# Nanobody mutations against an Acinetobacter GNAT family N-acyltransferase

Target, a GNAT family N-acyltransferase from Acinetobacter: MTEQELDRIGKFRLAQYQRRLPYMLSSLDPDGQDAFDQHSYHFYIQDEQHILAVVRYTPAPFELAQLLQKDQFFAVLTENNQEKTLEISRLIAADTHHYRGLMPALLLYSSLYLSLVGGYRYYITYCRADRAAKFSSFRQNVTQQQFKIPSRGEQHYLLYAGTLSSACWQGIRSAYQRRVKKNHA

Starting nanobody, numbered sequentially along the chain: QVQLVESGGGLVQAGASLRLSCAASGSISSLRPPSMGWYRQAPGKQRELVAAILGDDGTINYADSVKGRFTISRDRAKNMVYLQMNSLKPEDTAVYYCNFSRLRRYRRISSWGQGTQVTVSS

Predicted complex (target, then binder):
């Protein structure tokens, strides 16, 4: 990943957070980047030089290690296999209707690439606790403990962990279950 | 090592203007200009981005709450960044911080100032 590509990703993050998640802007430096970007893997989809979706995979040291108490962090990594674990973060898609499904495709490609080429096996990530219904059907090893991130207000978060090959399945199952609920009589 | 000093804060009435300045002291490499920005934090609230200028092409971003009222600018020769704040509202009351950041080959450098208080009375 070149410095120019990171700058493009930073601009995209700023624009999308500004529009849809302004509280997340405090988690970024003015260039839309943070301290984890330079040792992370970055994937994106673009159309004619316009970035449409991005995702970041961070090998140890993880951002979550700074956000959690030591006991909480090691509960997520009980197998002590940090060398084969990637933290997924900065998962952002452009808000255009024509690009629905870009994020599942990006996650499938990136997770399979990092598993097959990089030799990674596992992921950790986190999500707002008020979104628990969306991910409860995809859970593998989710701690029940909630935490807050002070720079992101009063939101509570839950931790997720699993295999990289299952990362996109959580999105697919959630979409399927929303369709099943919508079809109820 | 870069040190940042904000200035220009104070107590003003609603509708007034203030101009904040941020001076960088220390050596700044000519390889890439830093990205520069202003953040603010009110008591009991999370820190928020107010305005930023990206170093590579000068792209500017503003928080929605300040668009049309605030203007960020920089003086590359002096390593200064400014925030012109017009039509101030009580909601703009906060400590304002500047940040200079850049990515070098193997190290990210991000520096913060100590903050300057802006208080807007109704």
């Amino acid at each position: 990943m070149t410095e120019q590509e990171l700058d493009r990703i930073g601009k995209f993050r700023l624009a999308q957070y500004q529009r849809r998640l302004p509280y997340m802007l405090s988690s970024l430096d003015p260039d839309g980047q943070d301290a984890f970007d330079q040792h992370s893997y970055h994937f994106y989809i673009q159309d004619e030089q316009h970035i449409l979706a991005v995702v970041r995979y961070t090998p140890a040291p993880f951002e979550l290690a700074q956000l959690l108490q030591k006991d909480q962090f090691f509960a997520v990594l009980t197998e002590n296999n940090q060398e084969k674990t990637l933290e997924i973060s900065r998962l952002i898609a452009a808000d255009t209707h024509h690009y629905r499904g870009l994020m599942p495709a990006l996650l499938l490609y990136s997770s399979l690439y990092l598993s097959l080429v990089g030799g990674y096996r596992y992921y950790i990530t986190y999500c707002r606790a008020d979104r628990a219904a969306k991910f409860s059907s995809f859970r593998q090893n989710v701690t029940q403990q909630q935490f807050k991130i002070p720079s992101r207000g009063e939101q509570h978060y839950l931790l997720y962990a699993g295999t990289l090959s299952s990362a996109c399945w959580q999105g697919i199952r959630s979409a399927y279950q929303r369709r099943v609920k919508k079809n109820h009589a | 090592q870069v040190q940042l000093v904000e200035s220009g804060g104070g107590l003003v009435q609603a509708g007034a203007s203030l101009r904040l300045s941020c001076a960088a002291s220390g050596s700044i490499s000519s390889l890439r200009p830093p990205s520069m920005g202003w953040y603010r934090q009110a008591p009991g609230k999370q820190r928020e981005l107010v305005a930023a200028i990206l170093g590579d092409d000068g792209t500017i971003n503003y928080a929605d709450s300040v668009k049309g009222r605030f203007t960020i600018s920089r003086d590359r020769a002096k390593n200064m960044v400014y925030l012109q704040m017009n039509s101030l509202k009580p909601e703009d009351t906060a400590v304002y911080y500047c940040n200079f950041s850049r990515l070098r080959r193997y190290r990210r450098i991000s520096s913060w100032g100590q903050g300057t208080q802006v208080t807007v009375s109704s």

All structures and binding outcomes here are computed predictions, and none comes from an experiment.

## The binder's CDR1 and its neighbours

Step 1 changes G to L at position 37, giving a poorer predicted binder than the parent sequence (the best design so far). This CDR1 glycine only grazes target P30, and the mutant cannot be placed reliably. Leucine may need more room than the site offers.

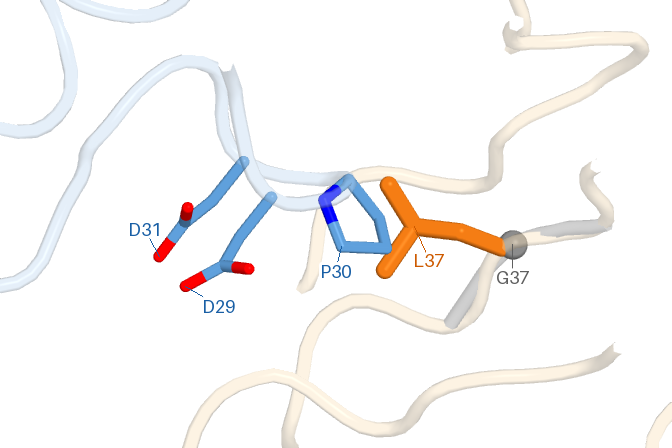
G to L at position 37, overlaid on the parent's pose near target D29, P30 and D31, with the old side chain gray, the new one orange and target residues blue. Here and below, any dashes link polar atoms that lie close in one sampled model; a bond that most other predictions lack is treated as absent in the text.

Step 2 combines S to Y at position 35, S to I at 101, Y to N at 106 and R to L at 107, and the predicted binder is poorer. In the parent, binder S35 and S101 lie against target D29–D31, while Y106 and R107 meet target Q38. Larger side chains could crowd the D29–D31 loop, but the uncertain pose implicates no single mutation.

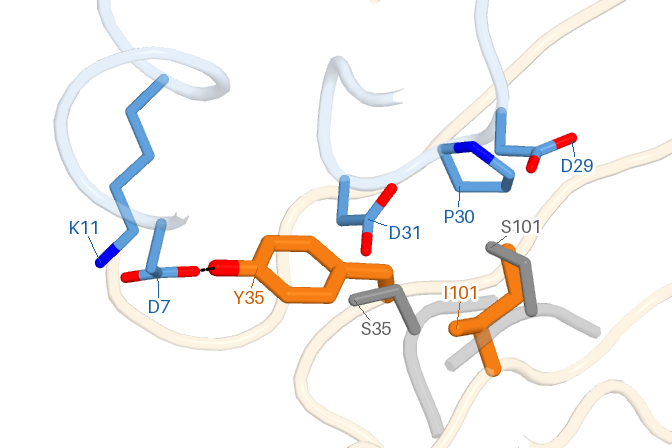
S to Y at position 35 and S to I at 101, near target D29, P30 and D31.

Step 3, with S to G at position 35, L to G at 54, Y to G at 106 and S to K at 110, also yields a poorer predicted binder. It removes side chains resting on target K11, P30 and D31 and replaces a hydroxyl bonded to target D29. No dependable pose emerges to separate these effects.

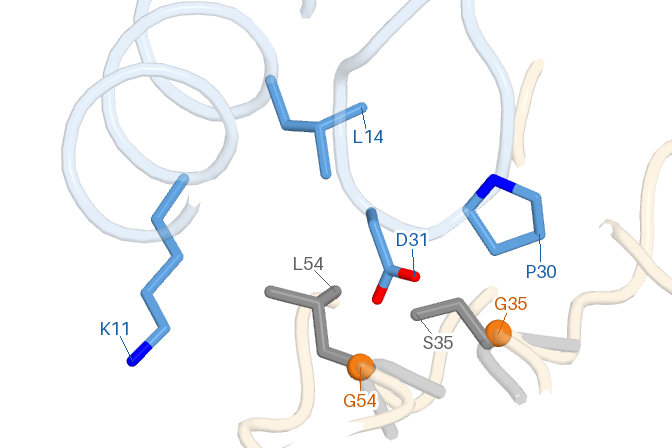
L to G at position 54 and S to G at 35, near target K11, P30 and D31.

## CDR3 beside target Q38

Step 4 changes R to E at position 107, producing a far better predicted binder that becomes the parent sequence. The arginine only brushes target Q38, and the glutamate has no lasting contact. Binder S101 gains a hydrogen bond to target D29, while binder Y106 and R108 lose backbone bonds to Q38. The contacts do not explain so large a gain, though an acid might steady this arginine-rich loop.

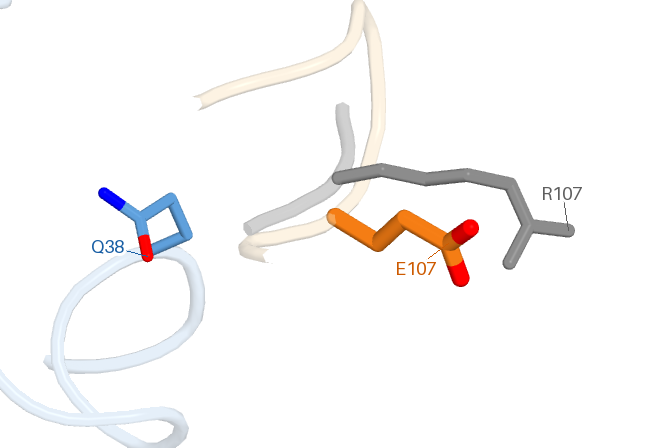
R to E at position 107, near target Q38.

## CDR1 and CDR2 around target K11, P30 and D31

In step 5, S to T at position 35 makes a far poorer predicted binder. Serine touches target D31, and threonine reaches P30 as well, while binder R47 loses its backbone hydrogen bond to target S26. The added methyl group may shift the binder at a tight spot.

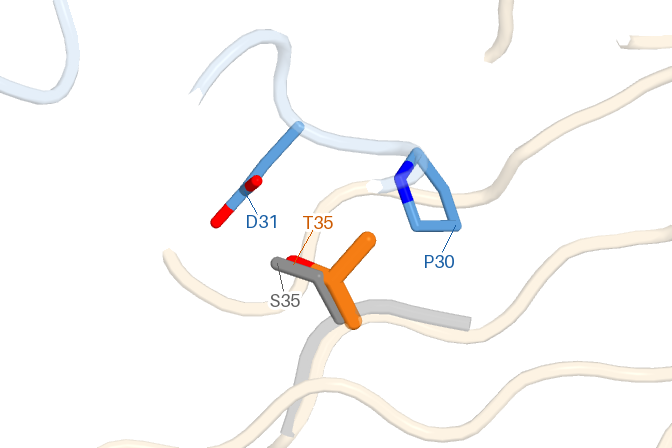
S to T at position 35, beside target P30 and D31.

Step 6 changes L to D at position 54, and this too is a far poorer predicted binder. Leucine lies against target K11 and D31, whereas aspartate forms a salt bridge with K11 and leaves D31. Binder R47 and D64 lose hydrogen bonds to target S26 and Q18. Repulsion from nearby target acids plausibly outweighs the new bridge.

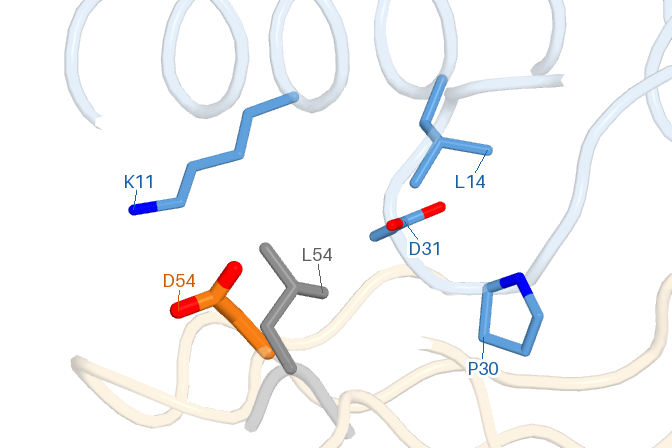
L to D at position 54, near target K11, L14 and D31.

Step 7 brings P to I at position 33, L to S at 54, S to A at 101 and S to R at 110, leaving predicted binding about level and the parent in place. Binder position 33 stays off the target, S54 scarcely reaches target K11, and positions 101 and 110 lose their hydrogen bonds to target D29. New salt bridges from binder R102 to target D7 and D31 may compensate.

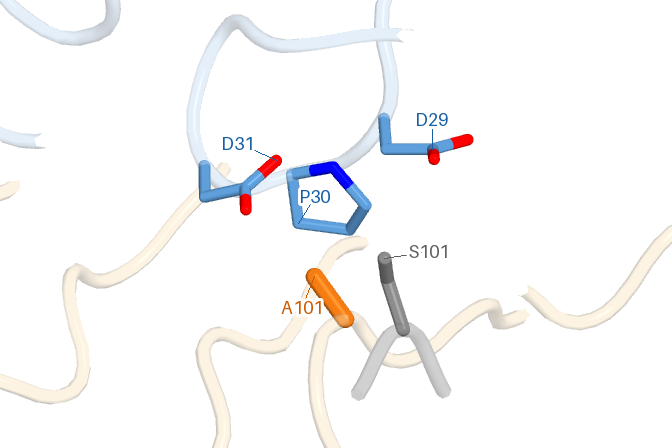
S to A at position 101, beside target D29, P30 and D31.

## CDR3 and the target's acidic loop

Step 8 introduces R to W at position 32, L to H at 54, R to W at 108 and S to G at 110. The result is a far poorer predicted binder with no reliable pose. In the parent, binder R32 pairs with target D7, and R108 with target D29 and D31. Tryptophan cannot form salt bridges, although the other mutations may also contribute.

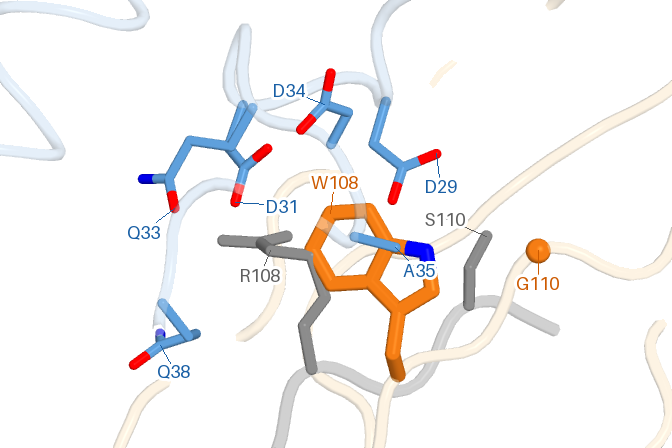
R to W at position 108 and S to G at 110, near target D29, D31 and Q33.

Step 9 changes only R to H at position 108, again giving a far poorer predicted binder that cannot be placed with confidence. Besides its salt bridges, the arginine hydrogen-bonds to target Q33 and rests against D34. Histidine is shorter and mostly neutral, which suggests that this site needs reach and positive charge.

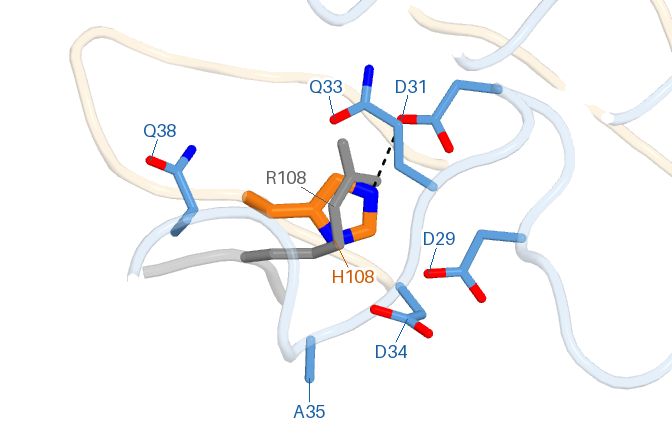
R to H at position 108, near target D29, D31, Q33 and D34.

## The binder face over target P30

A combination of L to D at position 54, N to M at 61, N to F at 99 and S to V at 101 makes step 10 a far poorer predicted binder. Its pose is unresolved. It repeats the aspartate of step 6, alters a faint contact with target L14, and enlarges side chains lying against target P30 and D29.

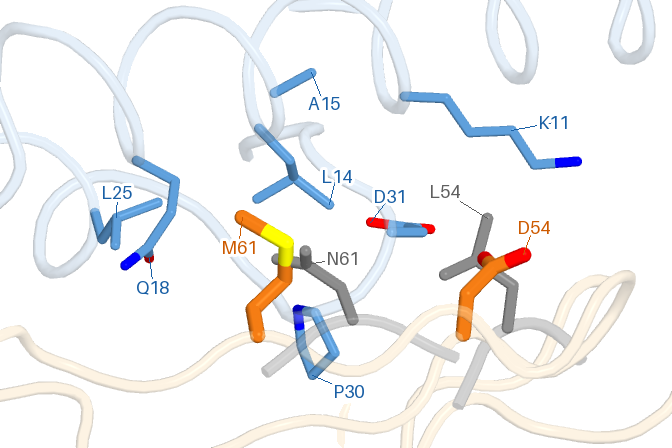
L to D at position 54 and N to M at 61, near target K11, L14 and D31.

Step 11 joins S to D at position 35, N to Q at 61, S to G at 101 and S to A at 110, for a far poorer predicted binder. It puts an acid beside target D31 and removes hydroxyls bonded to target D29. Either could matter, but there is no trustworthy pose to check.

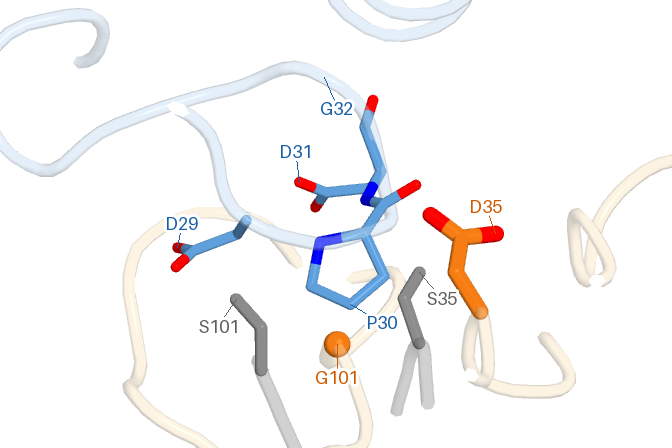
S to D at position 35 and S to G at 101, near target D29, P30 and D31.

## The CDR loops along target E3, D7 and D31

Step 12 changes P to K at position 34, S to G at 35, R to L at 102 and Y to G at 106. This better predicted binder becomes the parent sequence. Where proline had no stable contact, binder K34 forms salt bridges with target E3 and D7 and leans on D31. Binder G35 skims target P30 and D31, L102 stays clear, and G106 bonds through its backbone to target Q38. The lysine suits this acidic patch, but no variant isolates its effect.

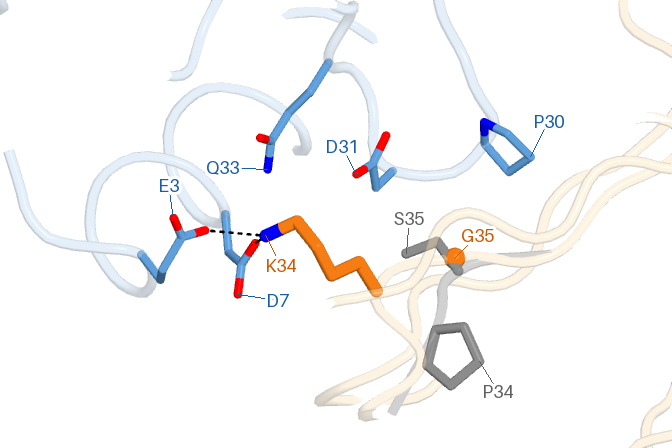
P to K at position 34 and S to G at 35, with the old binder overlaid on the new pose near target E3, D7 and D31.

With S to G at position 30 in step 13, predicted binding is essentially unchanged, and the parent stays. Neither residue engages the target, and binder R108's loss of a hydrogen bond to the backbone of target D34 appears to matter little.

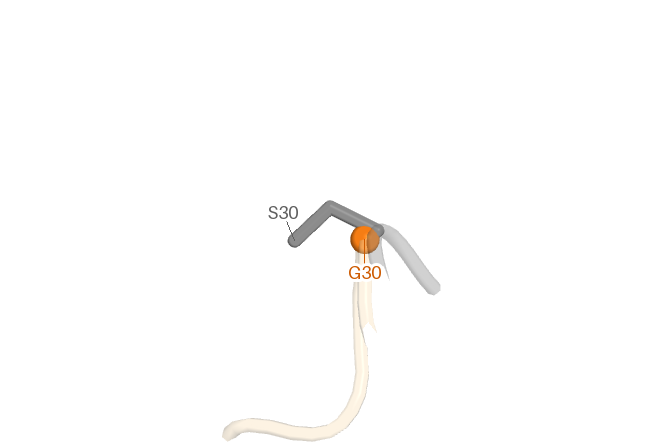
S to G at position 30, with no target residue close enough to draw.

Step 14, S to A at position 101, gives a comparable predicted binder and is not kept. Both side chains rest on target D31, so the hydroxyl seems dispensable in this parent.

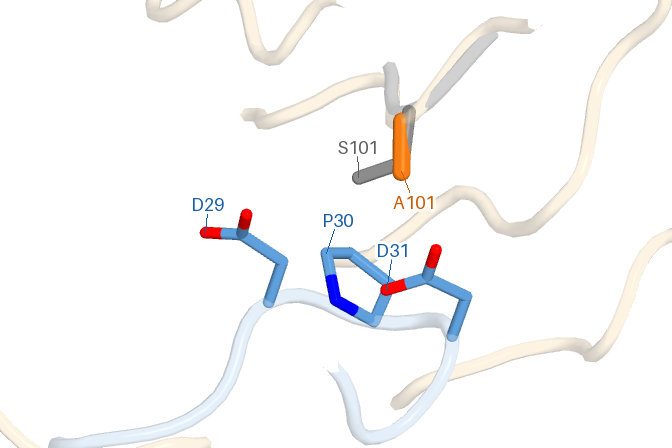
S to A at position 101, beside target D29, P30 and D31.

Step 15 changes L to F at position 54, and a poorer predicted binder results. The ring keeps leucine's contacts with target K11 and D31 and extends to D7. Binder K34 gains a salt bridge to D31, but R32 loses its bridge to D7, perhaps displaced by the added bulk.

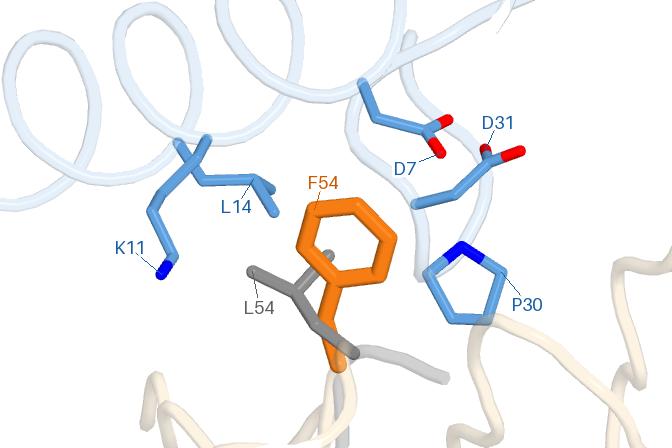
L to F at position 54, near target D7, K11 and D31.

## The interface as a whole

The best design comes from step 12 and carries the mutation from step 4. It is a far better predicted binder than the starting nanobody, with a confidently modelled interface.

Final sequence: QVQLVESGGGLVQAGASLRLSCAASGSISSLRPKGMGWYRQAPGKQRELVAAILGDDGTINYADSVKGRFTISRDRAKNMVYLQMNSLKPEDTAVYYCNFSLLRRGERISSWGQGTQVTVSS

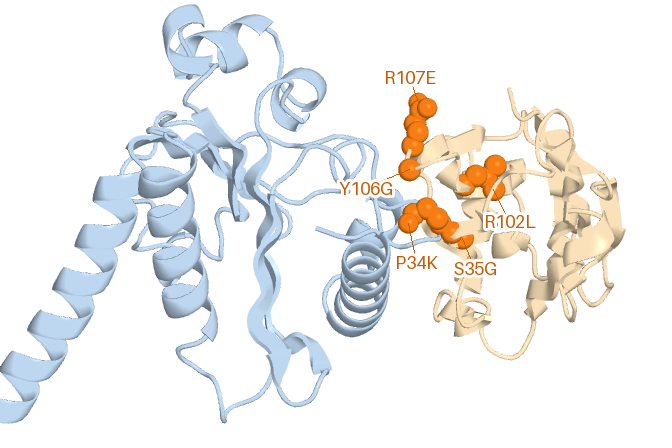
The final complex, with the target pale blue, the binder pale orange and side chains that differ from the start as orange spheres.

The predictions favor long, positive side chains facing the target's acids: binder R108 at D29 and D31, and R32 and K34 at the E3/D7 patch. Binder E107 is favored although it makes no steady contact. Binder Y39, A52 and N99 cover target P30, while Q46, L49, Y62 and D64 extend the interface to target S151, L25 and Q18. Among these, only position 99 is varied, and never alone.

Close to the target's D29–D31 loop, the predictions favor small residues: glycine at binder position 37, glycine or serine at 35, and serine or alanine at 101. Leucine suits position 54, between target K11 and D31. The changes to avoid are added bulk at 35 or 37, aspartate or phenylalanine at 54, and loss of the arginine at 108.